A nanobody against the fungal mitochondrial protease ATP23: design review of the binding loops

The target was ATP23, a protease of the mitochondrial inner membrane, in a fungal form; the sequence may cover only one domain of it.

Target sequence: MSDTNGQVTTTPASVPSVQEELTPEKKASLCAKCDEHKKWMMEYSPSVRFMFEQIKQAGGYVSPNKIKCEICPDPKLGGFHPELGIQLCANYIPDKWVLNDTLSHELVHWYDNTRFKVDWMNLRHHACSEIRAASLSGECAIMTEFWRNSGMMRIAKGHQVCVKRRAALSVVGHPKCRDMDHANQIVDEVFRSCFNDTRPFEMIYR

The binder was a nanobody of 114 residues, numbered here sequentially along the chain.

Starting nanobody: QVQLVESGGGLVQVGGSLRLSCVVSGSVSEILSMGWYRQAPGKRREMVADIHRSGKADYAGSVKGRFTISRDNAKKTSYLQMNNVKPEDTGVYYCRLLSFNEYWGQGTQVTVSS

A model of the two together, with the target as the first chain:
Amino acid sequence: MSDTNGQVTTTPASVPSVQEELTPEKKASLCAKCDEHKKWMMEYSPSVRFMFEQIKQAGGYVSPNKIKCEICPDPKLGGFHPELGIQLCANYIPDKWVLNDTLSHELVHWYDNTRFKVDWMNLRHHACSEIRAASLSGECAIMTEFWRNSGMMRIAKGHQVCVKRRAALSVVGHPKCRDMDHANQIVDEVFRSCFNDTRPFEMIYR
Amino acid sequence: QVQLVESGGGLVQVGGSLRLSCVVSGSVSEILSMGWYRQAPGKRREMVADIHRSGKADYAGSVKGRFTISRDNAKKTSYLQMNNVKPEDTGVYYCRLLSFNEYWGQGTQVTVSS
């Protein structure tokens, strides 16, 4: 069974809800809402607009028609593919804030693919982009980790734990990855260099 | 709601020809590639042929020169032309569509008889 390279991690770290059978009307409504939020993010989201500009400066271009809102058969928030663009999973994205984080995450993959010679079949390249995407997208922001970790704090350590966990969850789905222990080994191996590579951002709070 | 429907399988004599078709129904935003895989009893499913959206085709070594994959983008259909078939070509042939997600057909039986 082959997997799509460059996918973001599965649904949020909490247990995914049981997938219900969706009527065609509900599917259309979810996609329409996703499209509305996508359009708003492209016009007004500082993080999304920044990433569009940075990808352009790196010699790429994010065509709006390459960011697709779809109903996804498997639990995930979205994905990136070098030839297809960005997928946003309308049936798994619960609100506009998660959409913003998801789109920002996938745009980091787009930036990496544009700026570097990424081999998405290379586990270390995949893991590196996942570490960067999880770190730079806001999905592992300190306040989010503080809340999830019961409010008792190791704030900086919580961010890195979140980033490592999300990267490993993505890497374990890679066709060349054997199991979770292998995923964790690969992530740990490249973590320091990839986590400290904050391009295109000059400084982020971690 | 993406479905792949294979057709054209059946019994064929050694050295004969057969044409498999796979029609995609439902909404899929982008098709990266379409392909054909096969599985003989007791063996792993193996790639037979794959055709990329650019038109580039790849084949398993065992079928090169005998099989030809093609696609009709307007009809959302892929074809596998099987010529000069051999007994080892016997198996269930599955259509594969690769997009952001991977989709498989139910399979169609091809049996090569002497």

Both the structures and the binding outcomes described here were computed, not measured, so whether any of these designs binds is unknown.

The site was a strand-rich face of the target. Its strands supplied Glu70 and the run from Gly79 to Gln87, which includes Phe80, His81 and Leu84. Loops around it added Pro73, Asp74, Lys76 and Glu83, with Pro175 and Arg178 further along. The face therefore offered greasy patches, prolines and scattered charges of both signs.

In the starting model, binder Phe100, in the third loop (CDR3), lay across target His81, Leu84, Gly85, Ile86 and Gln87. Its neighbour Asn101 sat against target Pro73 and hydrogen-bonded to Lys76. In the first loop (CDR1), binder Ser29 touched target Lys68 and hydrogen-bonded to Glu70, while Leu32 met His81, Glu83 and Leu84. In the second loop (CDR2), binder His52 hydrogen-bonded to target Glu83, and Arg53 sat near Lys66, which has the same charge. Below, "the parent" means the best design so far, from which each candidate was made.

The first candidate combined three edits, Ser29Arg in CDR1 with Phe100Tyr and Asn101Thr in CDR3. Carrying them, the binder was predicted to bind far worse than the parent, which stayed in place. All three positions had contacts in the parent, but the model of the candidate was too uncertain to show what replaced them. The edits came together, so the loss cannot be assigned to any one.

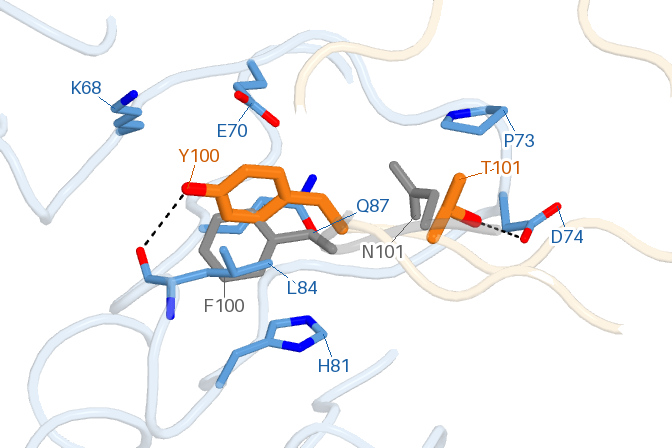
Phe100Tyr and Asn101Thr in close-up, with the old side chains gray, the new ones orange and target residues including Pro73, Lys76, His81 and Leu84 blue. Dashes in these pictures mark polar contacts in a single prediction; a bond that most other predictions lack is treated as absent in the text.

The next candidate carried Tyr103Phe, near the end of CDR3. Computed scoring placed it level with the parent, which was kept. Neither the tyrosine nor the phenylalanine held a lasting contact with the target, so losing one hydroxyl group there probably had little to act on.

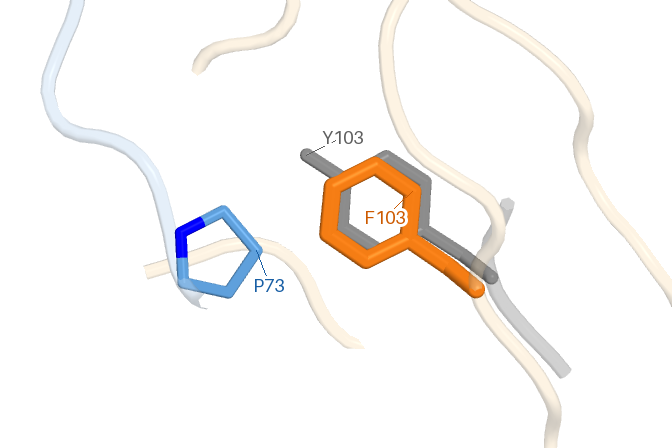
Tyr103Phe in close-up, with target Pro73.

Asn101Ser shortened the side chain that met target Pro73 and Lys76. Predicted binding held, and the parent was unchanged. Serine still rested on Pro73 but no longer showed the hydrogen bond to Lys76, while binder Tyr103 now touched Pro73 as well. That extra contact may have offset the lost bond.

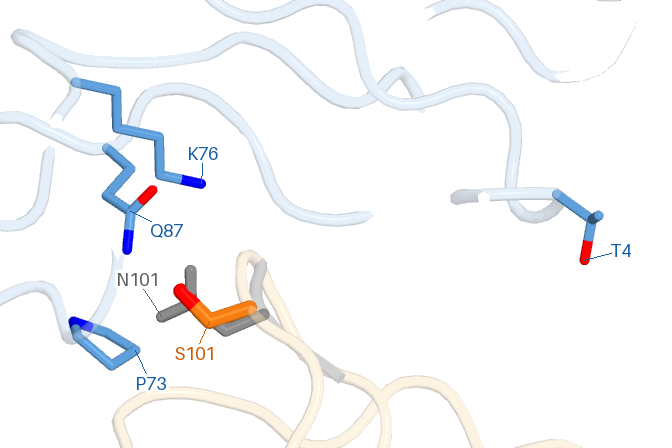
Asn101Ser in close-up, with target Thr4, Pro73, Lys76 and Gln87.

Asn101Lys put a long, positively charged side chain at the same position. The change was predicted to hurt binding, and the parent stayed. Asparagine's contacts with target Pro73 and Lys76 had no reliable replacement in the model. A likely reason is charge, since a lysine here would face the target's own Lys76.

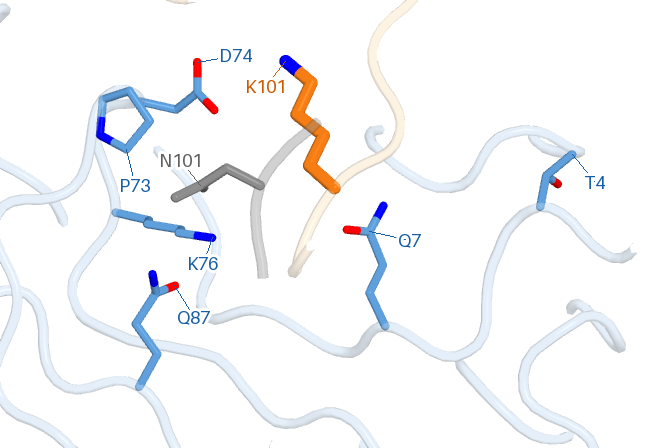
Asn101Lys in close-up, with target Pro73, Asp74, Lys76 and neighbouring residues.

Glu102Tyr replaced an acidic CDR3 residue that only grazed target Met1 and Ser2. Note on this edit: it was predicted to leave affinity for the target as it was, so the parent was retained. The nanobody shifted on the surface. Tyr102 reached target Met1 and Pro175, Val2 met Pro73, and Phe100 gained Gly79 and Phe80. In exchange, Ser29 lost Lys68 and Asn101 lost Pro73, so gains and losses may have balanced.

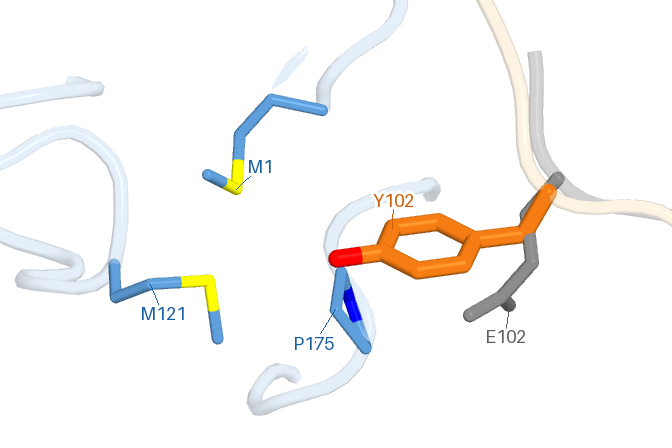
Glu102Tyr in close-up, the old binder laid onto the new pose, with target Met1, Met121 and Pro175.

Arg53Ile removed a positive charge from CDR2, close to target Lys66. Edited this way, the binder was predicted to bind the target less strongly, and the edit was dropped. Relieving a like-charge pair might have been expected to help. The new side chain could not be placed with confidence, and the contacts do not explain the loss.

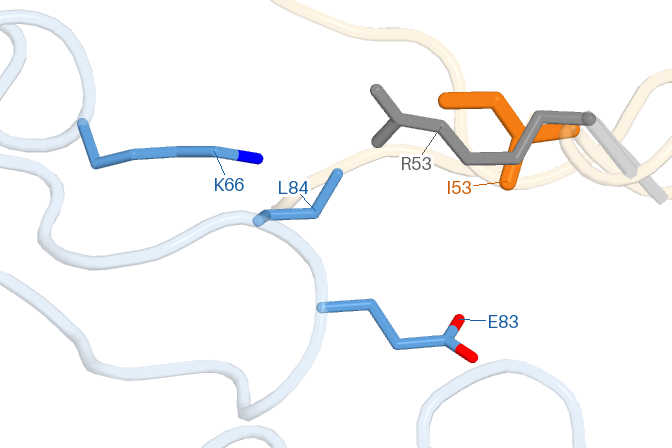
Arg53Ile in close-up, with target Lys66, Glu83 and Leu84.

Ser99Met enlarged a small CDR3 residue beside Phe100. Carrying it, the binder was predicted to bind worse than the parent, which remained. Serine had made only a marginal contact with target Leu84, and the methionine had no dependable position. The larger side chain may simply have been hard to fit.

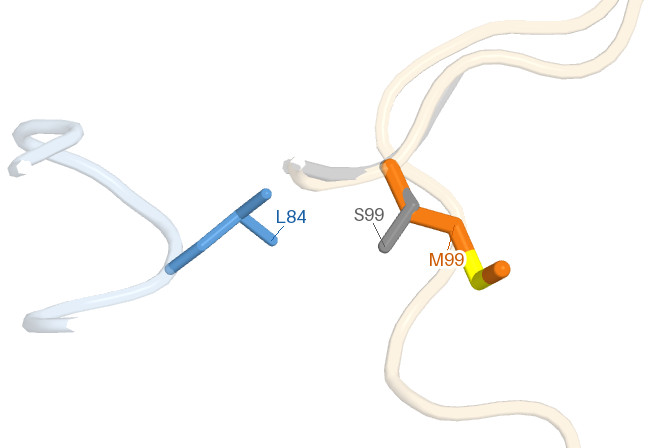
Ser99Met in close-up, with target Leu84.

Glu102Ala returned to the position tried earlier as tyrosine, this time cutting the side chain to a methyl group. Computed scoring placed it level with the parent, which was kept. Alanine touched target Asp3 in place of glutamate's slight contacts with Met1 and Ser2. Glutamate had probably contributed little in this pose.

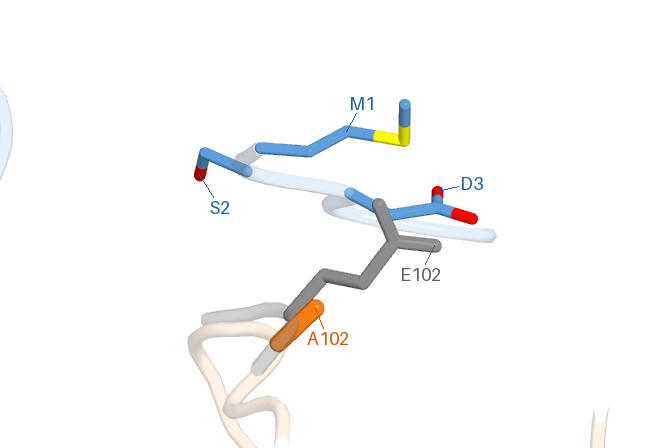
Glu102Ala in close-up, with target Met1, Ser2 and Asp3.

Ser29Thr added one methyl group in CDR1. Predicted binding held, without displacing the parent. Threonine stayed against target Lys68, but the hydrogen bond to Glu70 was no longer seen. That bond was probably worth little on its own.

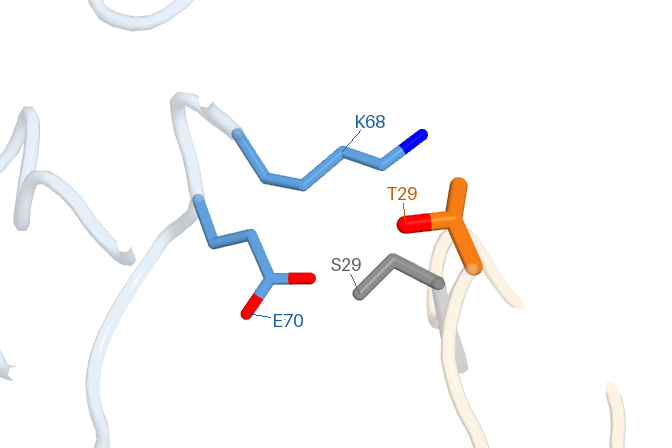
Ser29Thr in close-up, with target Lys68 and Glu70.

Another candidate joined Ser29Asp and Glu30Ser in CDR1 with Phe100Trp in CDR3. Together the changes were predicted to hurt binding, and the parent stayed. None of the three new side chains had a trustworthy position. Asp29 would bring a negative charge towards target Glu70, a plausible source of repulsion, but nothing here separates its effect from those of the other two.

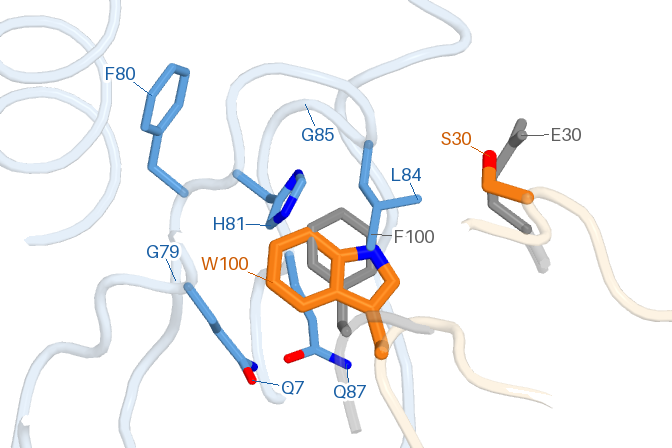
Phe100Trp and Glu30Ser in close-up, with target Gln7, Phe80, His81, Leu84 and neighbouring residues.

Leu98Phe exchanged an aliphatic CDR3 side chain, which had no lasting target contact, for an aromatic one. Note on this edit: it was predicted to improve affinity for the target, and the candidate became the new parent. Phe98 rested on target Asp3, Thr4, Gln7 and His81. Ser33 gained a hydrogen bond to Asp3, and Leu32 moved from His81 to Asp3. The larger aromatic surface probably reached residues that leucine could not.

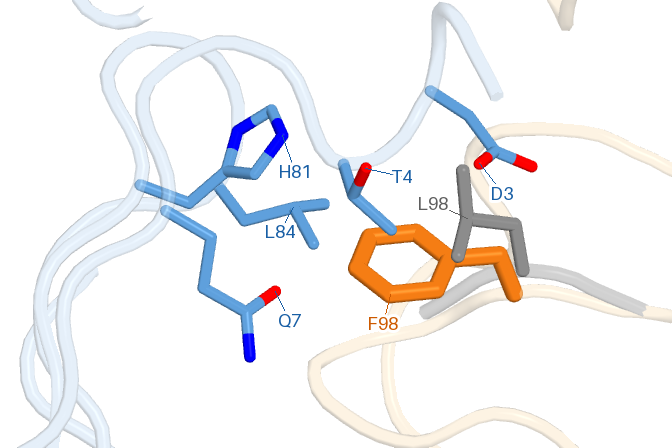
Leu98Phe in close-up, with target Asp3, Thr4, Gln7, His81 and Leu84.

Asn101Ser was then tried again, now beside Phe98. Edited this way, the binder was predicted to bind the target just as strongly as the parent, which was kept. Serine this time retained both the contact with target Pro73 and the hydrogen bond to Lys76, and Tyr103 again touched Pro73. The two side chains are both small and polar, which may be why they were interchangeable.

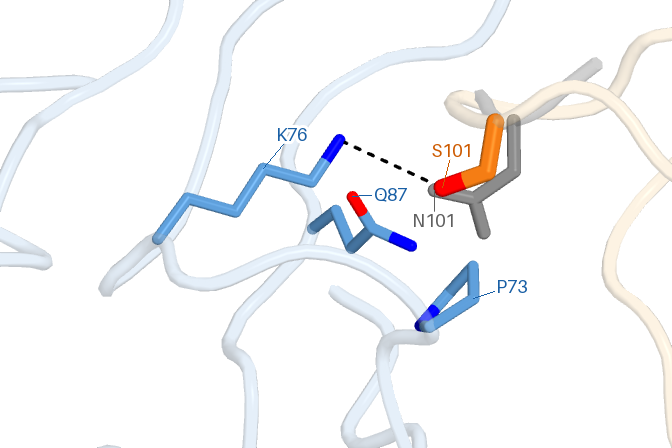
Asn101Ser beside Phe98 in close-up, with target Pro73, Lys76 and Gln87.

The following candidate brought together three neighbouring CDR3 edits, Asn101Ser, Glu102Tyr and Tyr103Phe. Carrying them, the binder was predicted to bind better than the parent and took its place. The pose shifted. Ser101 hydrogen-bonded to target Asp74 and Lys76, Tyr102 lay on Pro175, and Phe103 met Pro73 and Asp74. Val2 also reached Pro73, while Glu30 gave up a salt bridge with Lys66 and Ser33 its bond to Asp3. Each edit had been about neutral alone in an earlier parent, so the gain may belong to the combination.

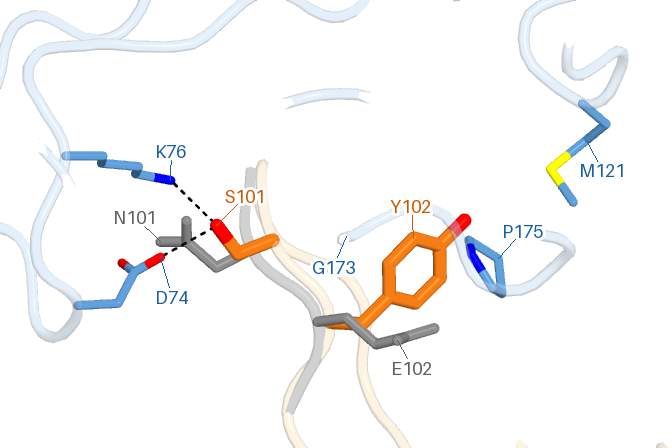
Asn101Ser and Glu102Tyr in close-up, the old binder laid onto the new pose, with target Asp74, Lys76, Met121, Gly173 and Pro175.

Arg96Ile replaced a charged residue at the start of CDR3 that had no lasting target contact. Computed scoring placed it above the parent, and it was carried forward. Ile96 rested on target Pro175, a nonpolar pairing that probably suits this spot better than a charged arginine.

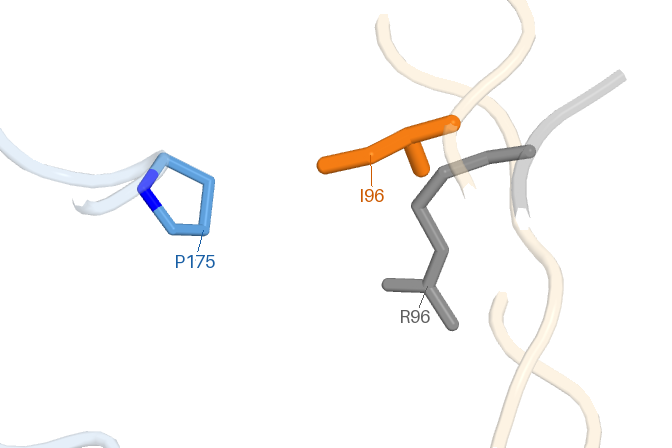
Arg96Ile in close-up, with target Pro175.

Tyr102Glu restored the original glutamate in the improved loop. Predicted binding worsened by a large margin, and the parent stayed. Tyr102 had lain on target His174 and Pro175, whereas Glu102 held nothing steadily. The pose shifted, Tyr37 lost Pro175, and Leu32 lost Leu84. Glutamate probably could not replace the aromatic contact on which this pose had come to depend.

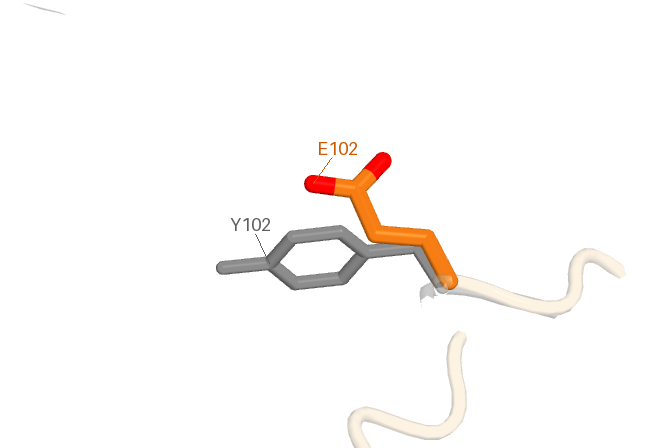
Tyr102Glu in close-up, the old binder laid onto the new pose, with no target residue close enough to be drawn.

Ser29Arg, part of the first candidate, was now tested alone. The change was predicted to be neutral for binding, and the parent was kept. Arg29 formed a salt bridge with target Glu70 where serine had made a hydrogen bond. The opposite charges suit each other, but the swap seems to have brought no net gain.

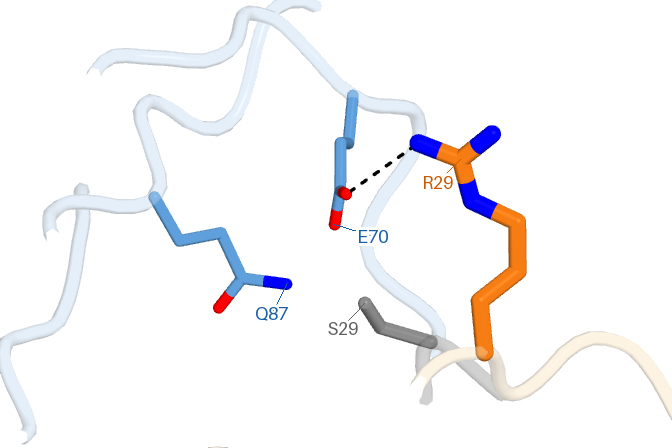
Ser29Arg in close-up, with target Glu70 and Gln87.

Ile96Trp put a much bulkier aromatic side chain where isoleucine met target Pro175. Note on this edit: it was predicted to weaken affinity for the target, and it was not adopted. Trp96 kept no steady contact, and Tyr37 and Trp104 lost Pro175 while Arg44 lost Arg178. Tryptophan was probably too large for the space.

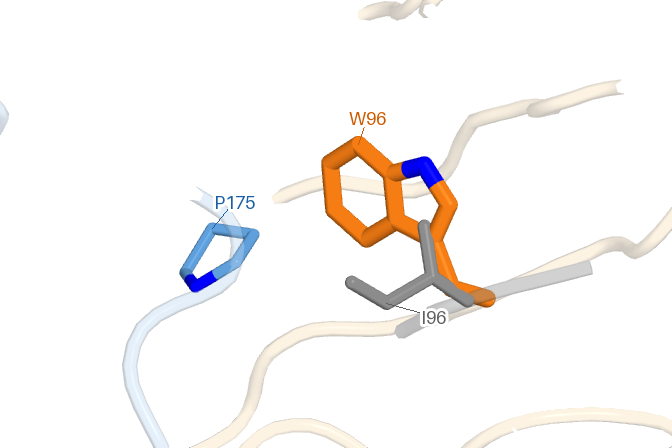
Ile96Trp in close-up, with target Pro175.

The best design was therefore the one completed by Arg96Ile. It differed from the start by Arg96Ile, Leu98Phe, Asn101Ser, Glu102Tyr and Tyr103Phe, and was predicted to bind far better than the starting nanobody.

Final nanobody: QVQLVESGGGLVQVGGSLRLSCVVSGSVSEILSMGWYRQAPGKRREMVADIHRSGKADYAGSVKGRFTISRDNAKKTSYLQMNNVKPEDTGVYYCILFSFSYFWGQGTQVTVSS

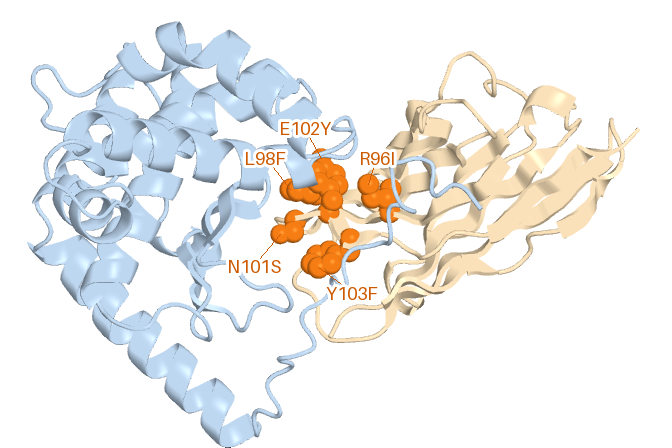
The whole final complex, with the target pale blue, the binder pale orange and the side chains that differ from the start shown as orange spheres.

For the next round, the predictions favor a CDR3 that is mostly nonpolar and aromatic, with a small polar residue at position 101. Position 96 wanted a modest aliphatic side chain against target Pro175; isoleucine did better than either arginine or tryptophan. Position 98 favored phenylalanine over leucine. At position 102, tyrosine became important only in the improved loop, where going back to glutamate was very costly; in the starting loop, glutamate, alanine and tyrosine were about equal. Phe103 belongs with that set, its own share unproven.

At position 101, serine and asparagine both served beside target Lys76, and lysine is best avoided. Phe100 covered the strand from Gly79 to Gln87 and is worth keeping, though tyrosine and tryptophan were tried there only alongside other edits. Ser99 is better left small, and Arg53, which in the final model hydrogen-bonded through its side chain to the backbone of target Glu83, is better left alone.

Position 29 was tolerant: serine, threonine and arginine came out about level, and aspartate appeared only in a losing group. Leu32 and His52, which met target Leu84 and Glu83, were never varied, nor were Tyr37, Arg44 and Arg45 near Pro175 and Arg178. Their contacts argue for keeping them, but their importance remains untested.